Designing a nanobody against a psyllid tetratricopeptide repeat protein

An aspartate on one of the target's helices anchors this site, taking hydrogen bonds from the nanobody's CDR2 loop amid a mix of charged and hydrophobic side chains. The target is tetratricopeptide repeat protein 12-like isoform X2 from Diaphorina citri, possibly just one domain of it. All structures and binding effects here are computed, not measured.

Target sequence: MMYDFMRSVEIDAMRRFEERKARQDIADHFKANGNKAFQSGQYEAALVQYDKAIEQVRDSPVLYTNRALTLLHLQLYDPVLPDCDKALRLDEDNMKAHLYKARAMHNLGQREEAKEYIRELVEKYPTRRKLVENYTQAFEQE

Starting nanobody: QVQLQESGGGLVQAGGSLRLSCAASGSSISDKIAGWYRQAPGKQREFVAISVTSLKNYAGSVKGRFTISRDNAKNTVYLQMNSLEPEDTAVYYCNVLKNGQHYWGQGTQVTVSA

Co-folded model of the target and the binder:
Amino acid sequence: MMYDFMRSVEIDAMRRFEERKARQDIADHFKANGNKAFQSGQYEAALVQYDKAIEQVRDSPVLYTNRALTLLHLQLYDPVLPDCDKALRLDEDNMKAHLYKARAMHNLGQREEAKEYIRELVEKYPTRRKLVENYTQAFEQE
Amino acid sequence: QVQLQESGGGLVQAGGSLRLSCAASGSSISDKIAGWYRQAPGKQREFVAISVTSLKNYAGSVKGRFTISRDNAKNTVYLQMNSLEPEDTAVYYCNVLKNGQHYWGQGTQVTVSA
């Protein structure tokens, strides 16, 4: 039996778990600061805080959609796309990521691509049609 | 008030490299959104790269060839440009966002010859 190897693997796994938990706690702190700044309309400060949270935890779709929405408020549309794409790689059904992506495409002058994206989204998620249509109507005037 | 001064532009042959610098004064940029934009003759100014703490993002046409970085001790933002193409010819502008306002430098010319 490889007892010493199995014990070493268990020690390493516990260490990695504790380190991951510590990163998550730090990320939660920055996320909370980002949310507070966002609710106060301080979008530049919110962006910095969400960015710091993502430095600690890279697999949370909510952090990427929070950063994407903050970027939309700052009218910085180009970096919205990769944040939405990351969120969608983590959760392909994330409706916020889909809608923020379409909004960014529209504001970047990719209007036909945005329309096609929205049409495909309604086809894939027919029970979310009203949500998609209402959000699209709100940003088409941008 | 933020003042920005770009440097490092010049003439380079296709396939070459340049490193642009943007020295900021009047405010620390360590917690600010900073980026690079460019404008070719007869075209609108276009996005090139953006940096916050961990966020680094690039225009599709430069991704993999250009790298944005910072030196907060020198209050400076950089753009490393590799594998340059004639289509990269433009005036390059540094940008910092502070308190809802965009601050721009005067720009530095990059010319890439075939």
């Amino acid at each position: 039996m490889m007892y010493d190897f199995m014990r070493s693997v268990e020690i390493d796994a516990m260490r990695r778990f504790e380190e991951r938990k510590a990163r998550q706690d730090i990320a939660d702190h920055f996320k909370a600061n980002g949310n507070k700044a966002f609710q106060s309309g301080q979008y530049e400060a919110a962006l910095v805080q969400y960015d710091k949270a993502i430095e600690q935890v890279r697999d949370s779709p909510v952090l990427y959609t929070n950063r994407a929405l903050t970027l939309l408020h700052l009218q910085l549309y180009d970096p919205v796309l990769p944040d939405c794409d990351k969120a969608l790689r983590l959760d392909e059904d994330n409706m916020k990521a889909h809608l923020y992506k379409a909004r960014a495409m529209h504001n970047l002058g990719q209007r036909e691509e945005a329309k096609e994206y929205i049409r495909e989204l309604v086809e894939k998620y027919p029970t979310r049609r009203k949500l998609v249509e209402n959000y699209t109507q709100a940003f088409e005037q941008e | 008030q933020v003042q920005l001064q770009e440097s490092g532009g010049g003439l380079v042959q296709a396939g070459g490299s340049l490193r642009l610098s943007c020295a900021a004064s009047g405010s620390s940029i360590s917690d600010k959104i900073a980026g690079w934009y460019r404008q070719a003759p007869g075209k609108q100014r276009e996005f090139v790269a953006i940096s916050v703490t961990s966020l680094k993002n690039y225009a599709g046409s430069v991704k993999g060839r250009f790298t944005i970085s910072r030196d907060n001790a020198k209050n400076t933002v950089y753009l490393q440009m590799n594998s340059l193409e004639p289509e990269d010819t433009a005036v390059y502008y540094c940008n910092v966002l502070k308190n809802g306002q965009h601050y721009w430098g005067q720009g530095t010319q990059v010319t890439v010859s075939a």

Numbering runs sequentially along each chain and follows no antibody scheme. The aspartate is the target's Asp51. Each variant makes one mutation in the best design so far and is compared with it.

The first variant changes the binder's Ile33 to Leu in CDR1, where isoleucine rests against the target's Leu47 and Leu76. The result is a predicted loss. Leucine keeps only the Leu76 contact, so branching close to the backbone probably helps bridge this hydrophobic patch.

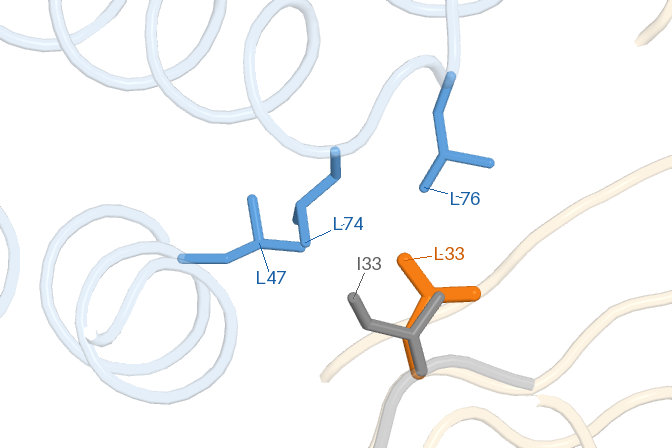
Ile33 to Leu near the target's Leu47, Leu74 and Leu76, with the old side chain gray, the new one orange and target residues blue. These views use one predicted model apiece and draw its polar contacts as dashes; the text counts only contacts that most of the models share.

In CDR2, the binder's Asn57 touches the target's Pro79. Changing Asn57 to His brings a predicted loss. Histidine reaches the target's Asp78 and Pro82 as well, so the contacts alone don't explain the result.

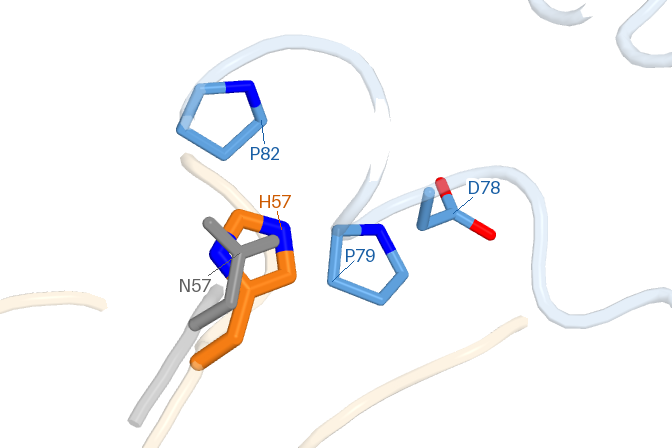
Asn57 to His, with the target's Asp78, Pro79 and Pro82.

Next is Asp31 to Glu in the binder's CDR1, where aspartate only grazes the target's Val48. This is a predicted gain, and Glu31 is carried forward. Glutamate lies against Val48 and forms a salt bridge with the target's Lys52, although the binder's Ser54 loses a backbone hydrogen bond to the target's Glu55. The extra methylene likely brings the negative charge within reach of the lysine.

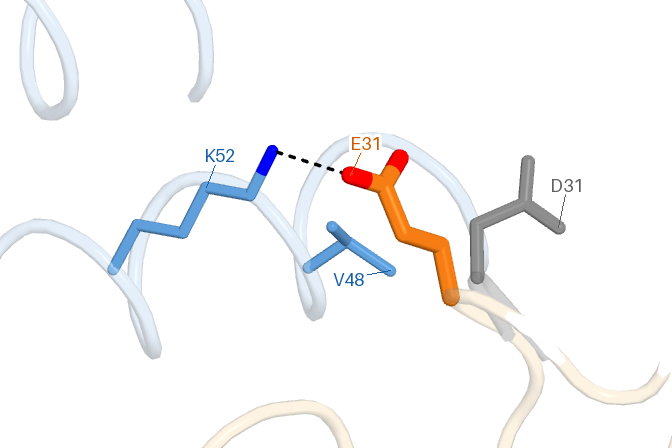
Asp31 to Glu, with the target's Val48 and Lys52.

The binder's Thr53, in CDR2, hydrogen bonds to the target's Asp51 through both backbone and side chain. With Thr53 to Arg, a large loss is predicted. Arginine forms salt bridges with the target's Asp51 and Glu55 and touches Lys52, but the hydrogen bonds go, and the binder's Val52 leaves the target's Val48. Charge pairing seems a poor substitute for the close fit of a small residue.

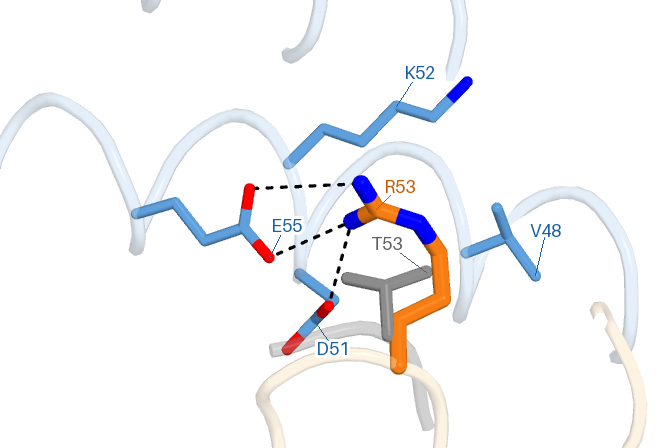
Thr53 to Arg, with the target's Val48, Asp51, Lys52 and Glu55.

Over in CDR3, the binder's Leu97 leans on the target's Glu44. Leu97 to Ile comes out as a predicted loss. Isoleucine keeps that contact, and elsewhere CDR2 picks up hydrogen bonds to the target's Glu55 while the binder's Asn57 loses a contact it had acquired with the target's Pro82. These shifts offer no clear cause.

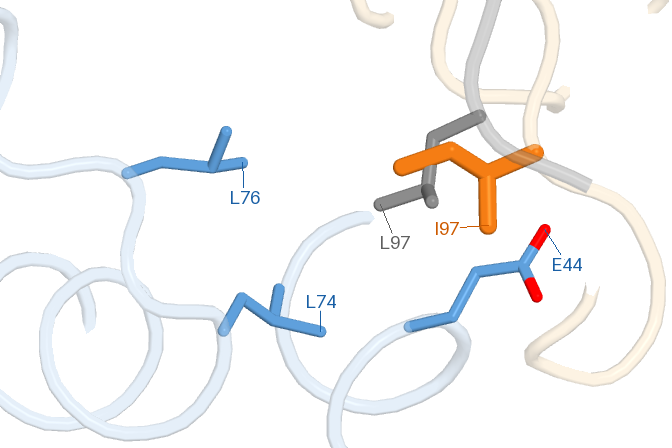
Leu97 to Ile, with the target's Glu44, Leu74 and Leu76.

Leu55 to Phe alters a binder CDR2 residue that sits against the target's Arg67. The prediction is a loss. Phenylalanine retains Arg67, reaches the target's Pro79 and makes a backbone hydrogen bond to Asp51. Nothing there looks harmful, though a rigid ring may fit less comfortably than leucine.

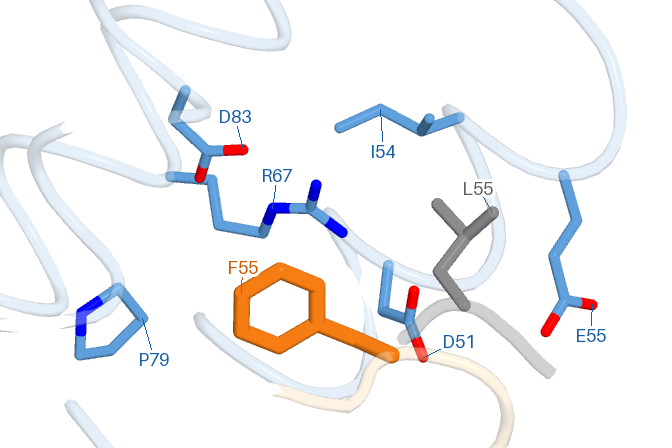
Leu55 to Phe, with target residues including Asp51, Arg67 and Pro79.

Another CDR2 mutation, Ile50 to Phe, replaces a binder side chain touching the target's Pro79. A large predicted loss follows. The ring still meets Pro79, but the binder's Thr53 loses its backbone hydrogen bond to the target's Asp51, and Asn57 comes off the target's Pro82. The added bulk plausibly nudges the loop out of place.

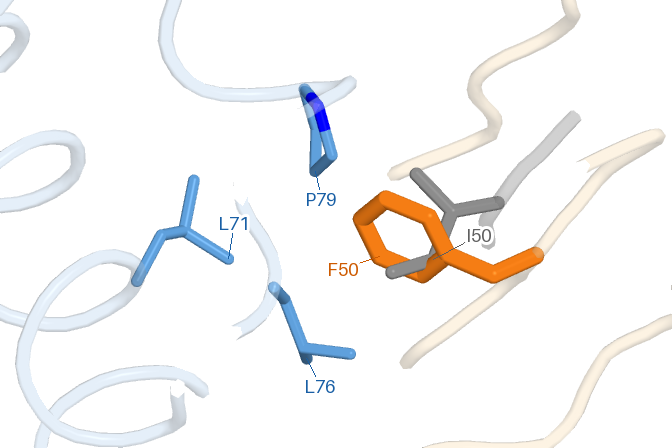
Ile50 to Phe, with the target's Leu71, Leu76 and Pro79.

In the best design so far, the binder's Asn57 contacts the target's Pro79 and Pro82. Asn57 to Leu gives a large predicted loss. Leucine holds only Pro79. The binder's Leu55 gains the target's Leu47, but Glu31 loses the target's Val48 and Lys52, and Ile50 loses Pro79. Since histidine also falls short, the small polar amide may help seat the whole binder.

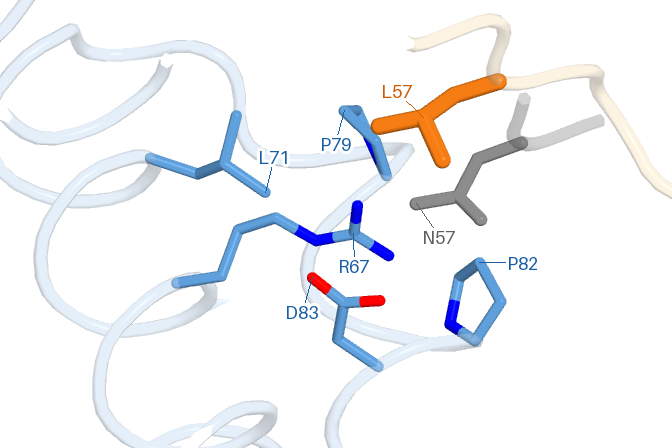
Asn57 to Leu, with target residues including Pro79 and Pro82.

Ile33 to Arg revisits the binder position lying on the target's Leu47 and Leu76. The predicted loss is large. No reliable binding arrangement emerges, so new contacts can't be described, but a long charged side chain is probably ill suited to a patch of leucines.

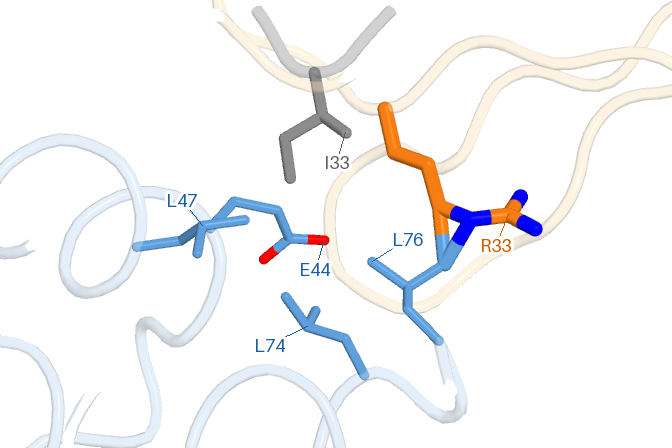
Ile33 to Arg, with the target's Glu44, Leu47, Leu74 and Leu76.

The binder's Glu31 touches the target's Val48 and pairs with Lys52. Changing Glu31 to Trp produces a large predicted loss. Tryptophan contacts both but cannot form the salt bridge, and the binder's Val52 slips off Val48. Missing charge and extra bulk likely both contribute.

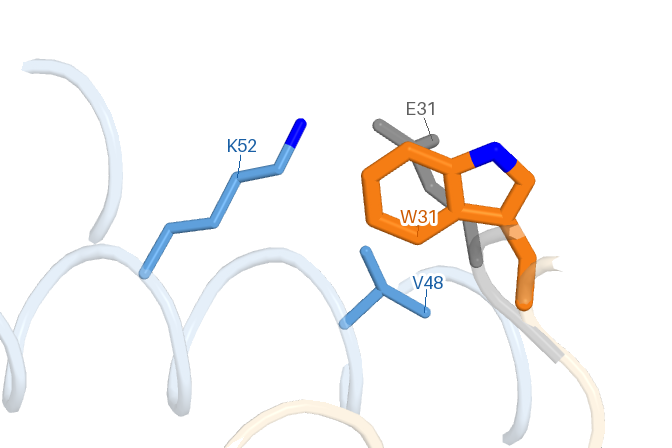
Glu31 to Trp, with the target's Val48 and Lys52.

Leu55 to Tyr again replaces the binder's leucine beside the target's Arg67. Here the outcome is a large predicted loss. Tyrosine touches the target's Arg67 and Asp51, bonding to the latter through its backbone, and the binder's Ser54 regains its backbone bond to the target's Glu55. The contacts don't account for the drop, but both aromatics trail leucine, which suggests limited room.

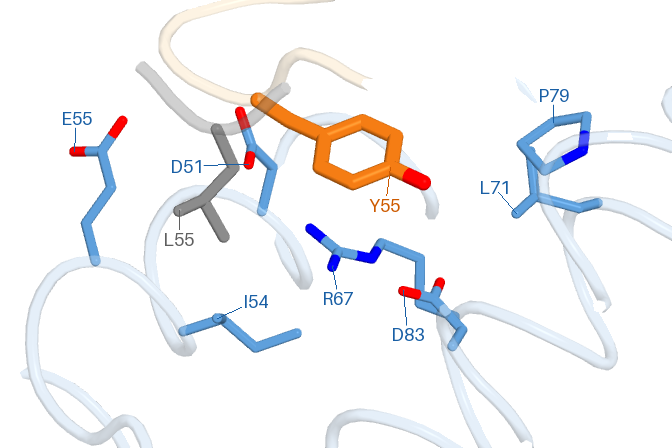
Leu55 to Tyr, with target residues including Asp51, Glu55 and Arg67.

The following variant takes the binder's Ile50 to Pro, where isoleucine meets the target's Pro79. It carries a large predicted loss, and the complex cannot be modelled with confidence. Proline restricts the backbone and lacks an amide hydrogen, so it may distort the start of CDR2.

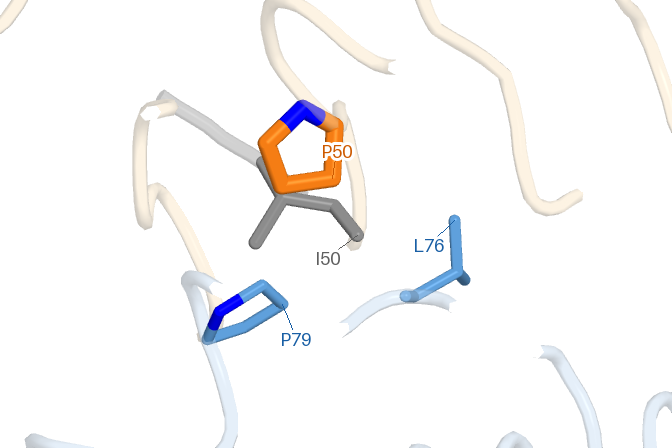
Ile50 to Pro, with the target's Leu76 and Pro79.

The binder's Gly100, in CDR3, makes a backbone hydrogen bond to the target's Glu44. Gly100 to Leu leaves predicted binding about unchanged, and glycine stays. The bond persists and leucine adds no contact, presumably because it points away from the target.

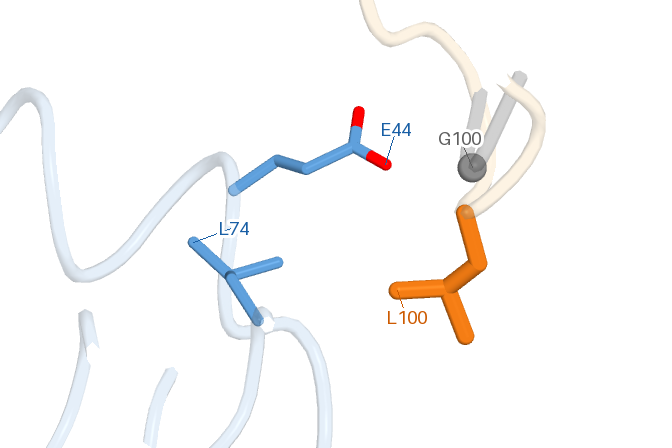
Gly100 to Leu, with the target's Glu44 and Leu74.

Glu31 to Ser swaps the binder residue that touches the target's Val48 and pairs with Lys52. This time a loss is predicted. Serine hardly reaches Val48 and forms no salt bridge, while the binder's Thr53 loses its side-chain bond to the target's Asp51 and Asn57 leaves Pro82. Taken with aspartate and tryptophan, this suggests that position 31 needs both reach and negative charge.

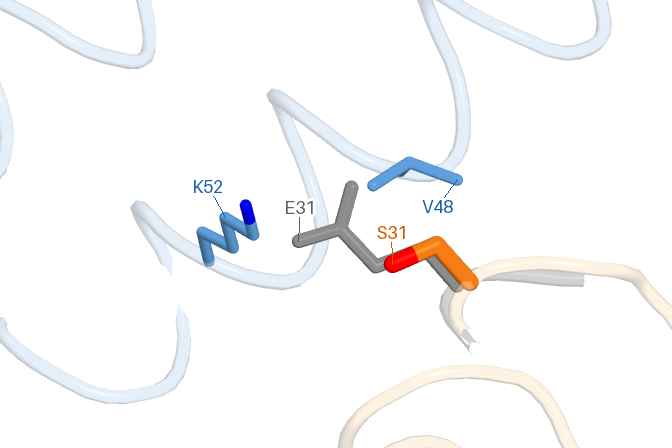
Glu31 to Ser, with the target's Val48 and Lys52.

In CDR2, the binder's Ser54 bonds through its backbone to the target's Asp51 and touches Glu55. Ser54 to Tyr yields a large predicted gain and joins Glu31 in the best design so far. Tyrosine keeps the backbone bond and lies across the target's Asp51, Lys52 and Glu55. That broad cover of the helix probably outweighs the loss of the binder's Thr53 side-chain bond to Asp51 and of its Asn57 contact with Pro82. The binder's Ile50 also shifts from the target's Pro79 to Leu76.

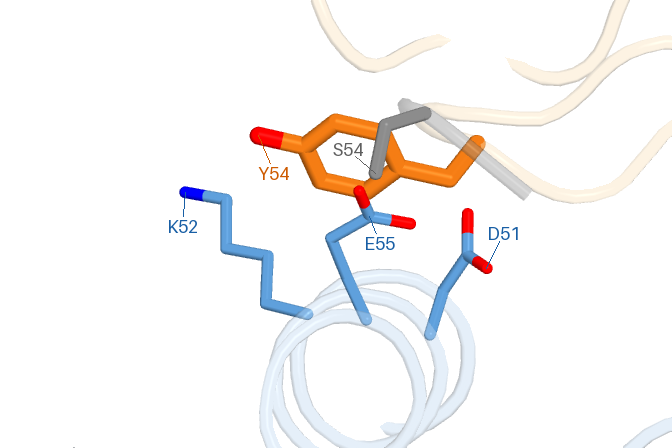
Ser54 to Tyr, with the target's Asp51, Lys52 and Glu55.

Gly100 to Arg returns to the binder residue whose backbone bonds to the target's Glu44. Predicted binding is essentially level, so glycine remains. Arginine keeps the bond but forms no salt bridge with Glu44, again suggesting that the backbone does the work.

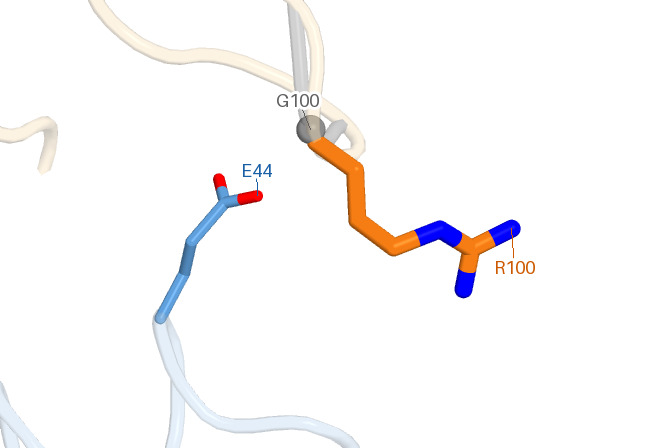
Gly100 to Arg, with the target's Glu44.

The binder's Tyr54 covers the target's Asp51, Lys52 and Glu55. For Tyr54 to Thr, the prediction is a large loss. Threonine adds hydrogen bonds to Asp51, and the binder's Thr53 recovers its side-chain bond there, but position 54 stops packing against Asp51 and Lys52, and the binder's Val52 loses Asp51. As with serine, a small hydroxyl residue seems unable to match the ring's coverage.

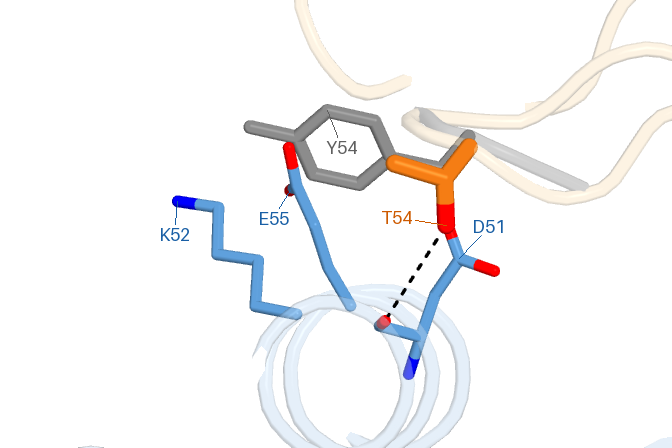
Tyr54 to Thr, with the target's Asp51, Lys52 and Glu55.

The best design overall carries Asp31 to Glu and Ser54 to Tyr, a large predicted gain over the start, with a confidently modelled interface.

Final nanobody: QVQLQESGGGLVQAGGSLRLSCAASGSSISEKIAGWYRQAPGKQREFVAISVTYLKNYAGSVKGRFTISRDNAKNTVYLQMNSLEPEDTAVYYCNVLKNGQHYWGQGTQVTVSA

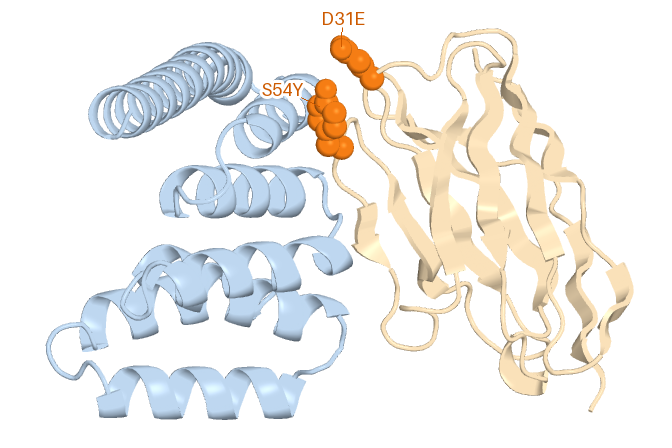
The final complex, with the target pale blue, the binder pale orange and the side chains that differ from the start as orange spheres.

The predictions favor a binder whose CDR2 backbone, at positions 53 to 55, hydrogen bonds to the target's Asp51. On the binder, that goes with a small threonine at 53, a broad tyrosine at 54 covering the helix, and leucine at 55 against the target's Arg67. Position 31 does best with glutamate, long enough to pair with the target's Lys52. Isoleucines at binder positions 33 and 50 suit the patch around the target's Leu47 and Leu76, with asparagine at 57 beside the target's Pro79. In CDR3, leucine is preferred to isoleucine at 97 next to the target's Glu44, while 100 bonds through its backbone and tolerates both replacements tried.

The predictions argue against arginine at binder positions 33 and 53, rings at 50 and 55, replacing the asparagine at 57 with histidine or leucine, losing the charge at 31, and shrinking 54. Extra contacts alone are a poor guide, since several variants add them and still come out as predicted losses.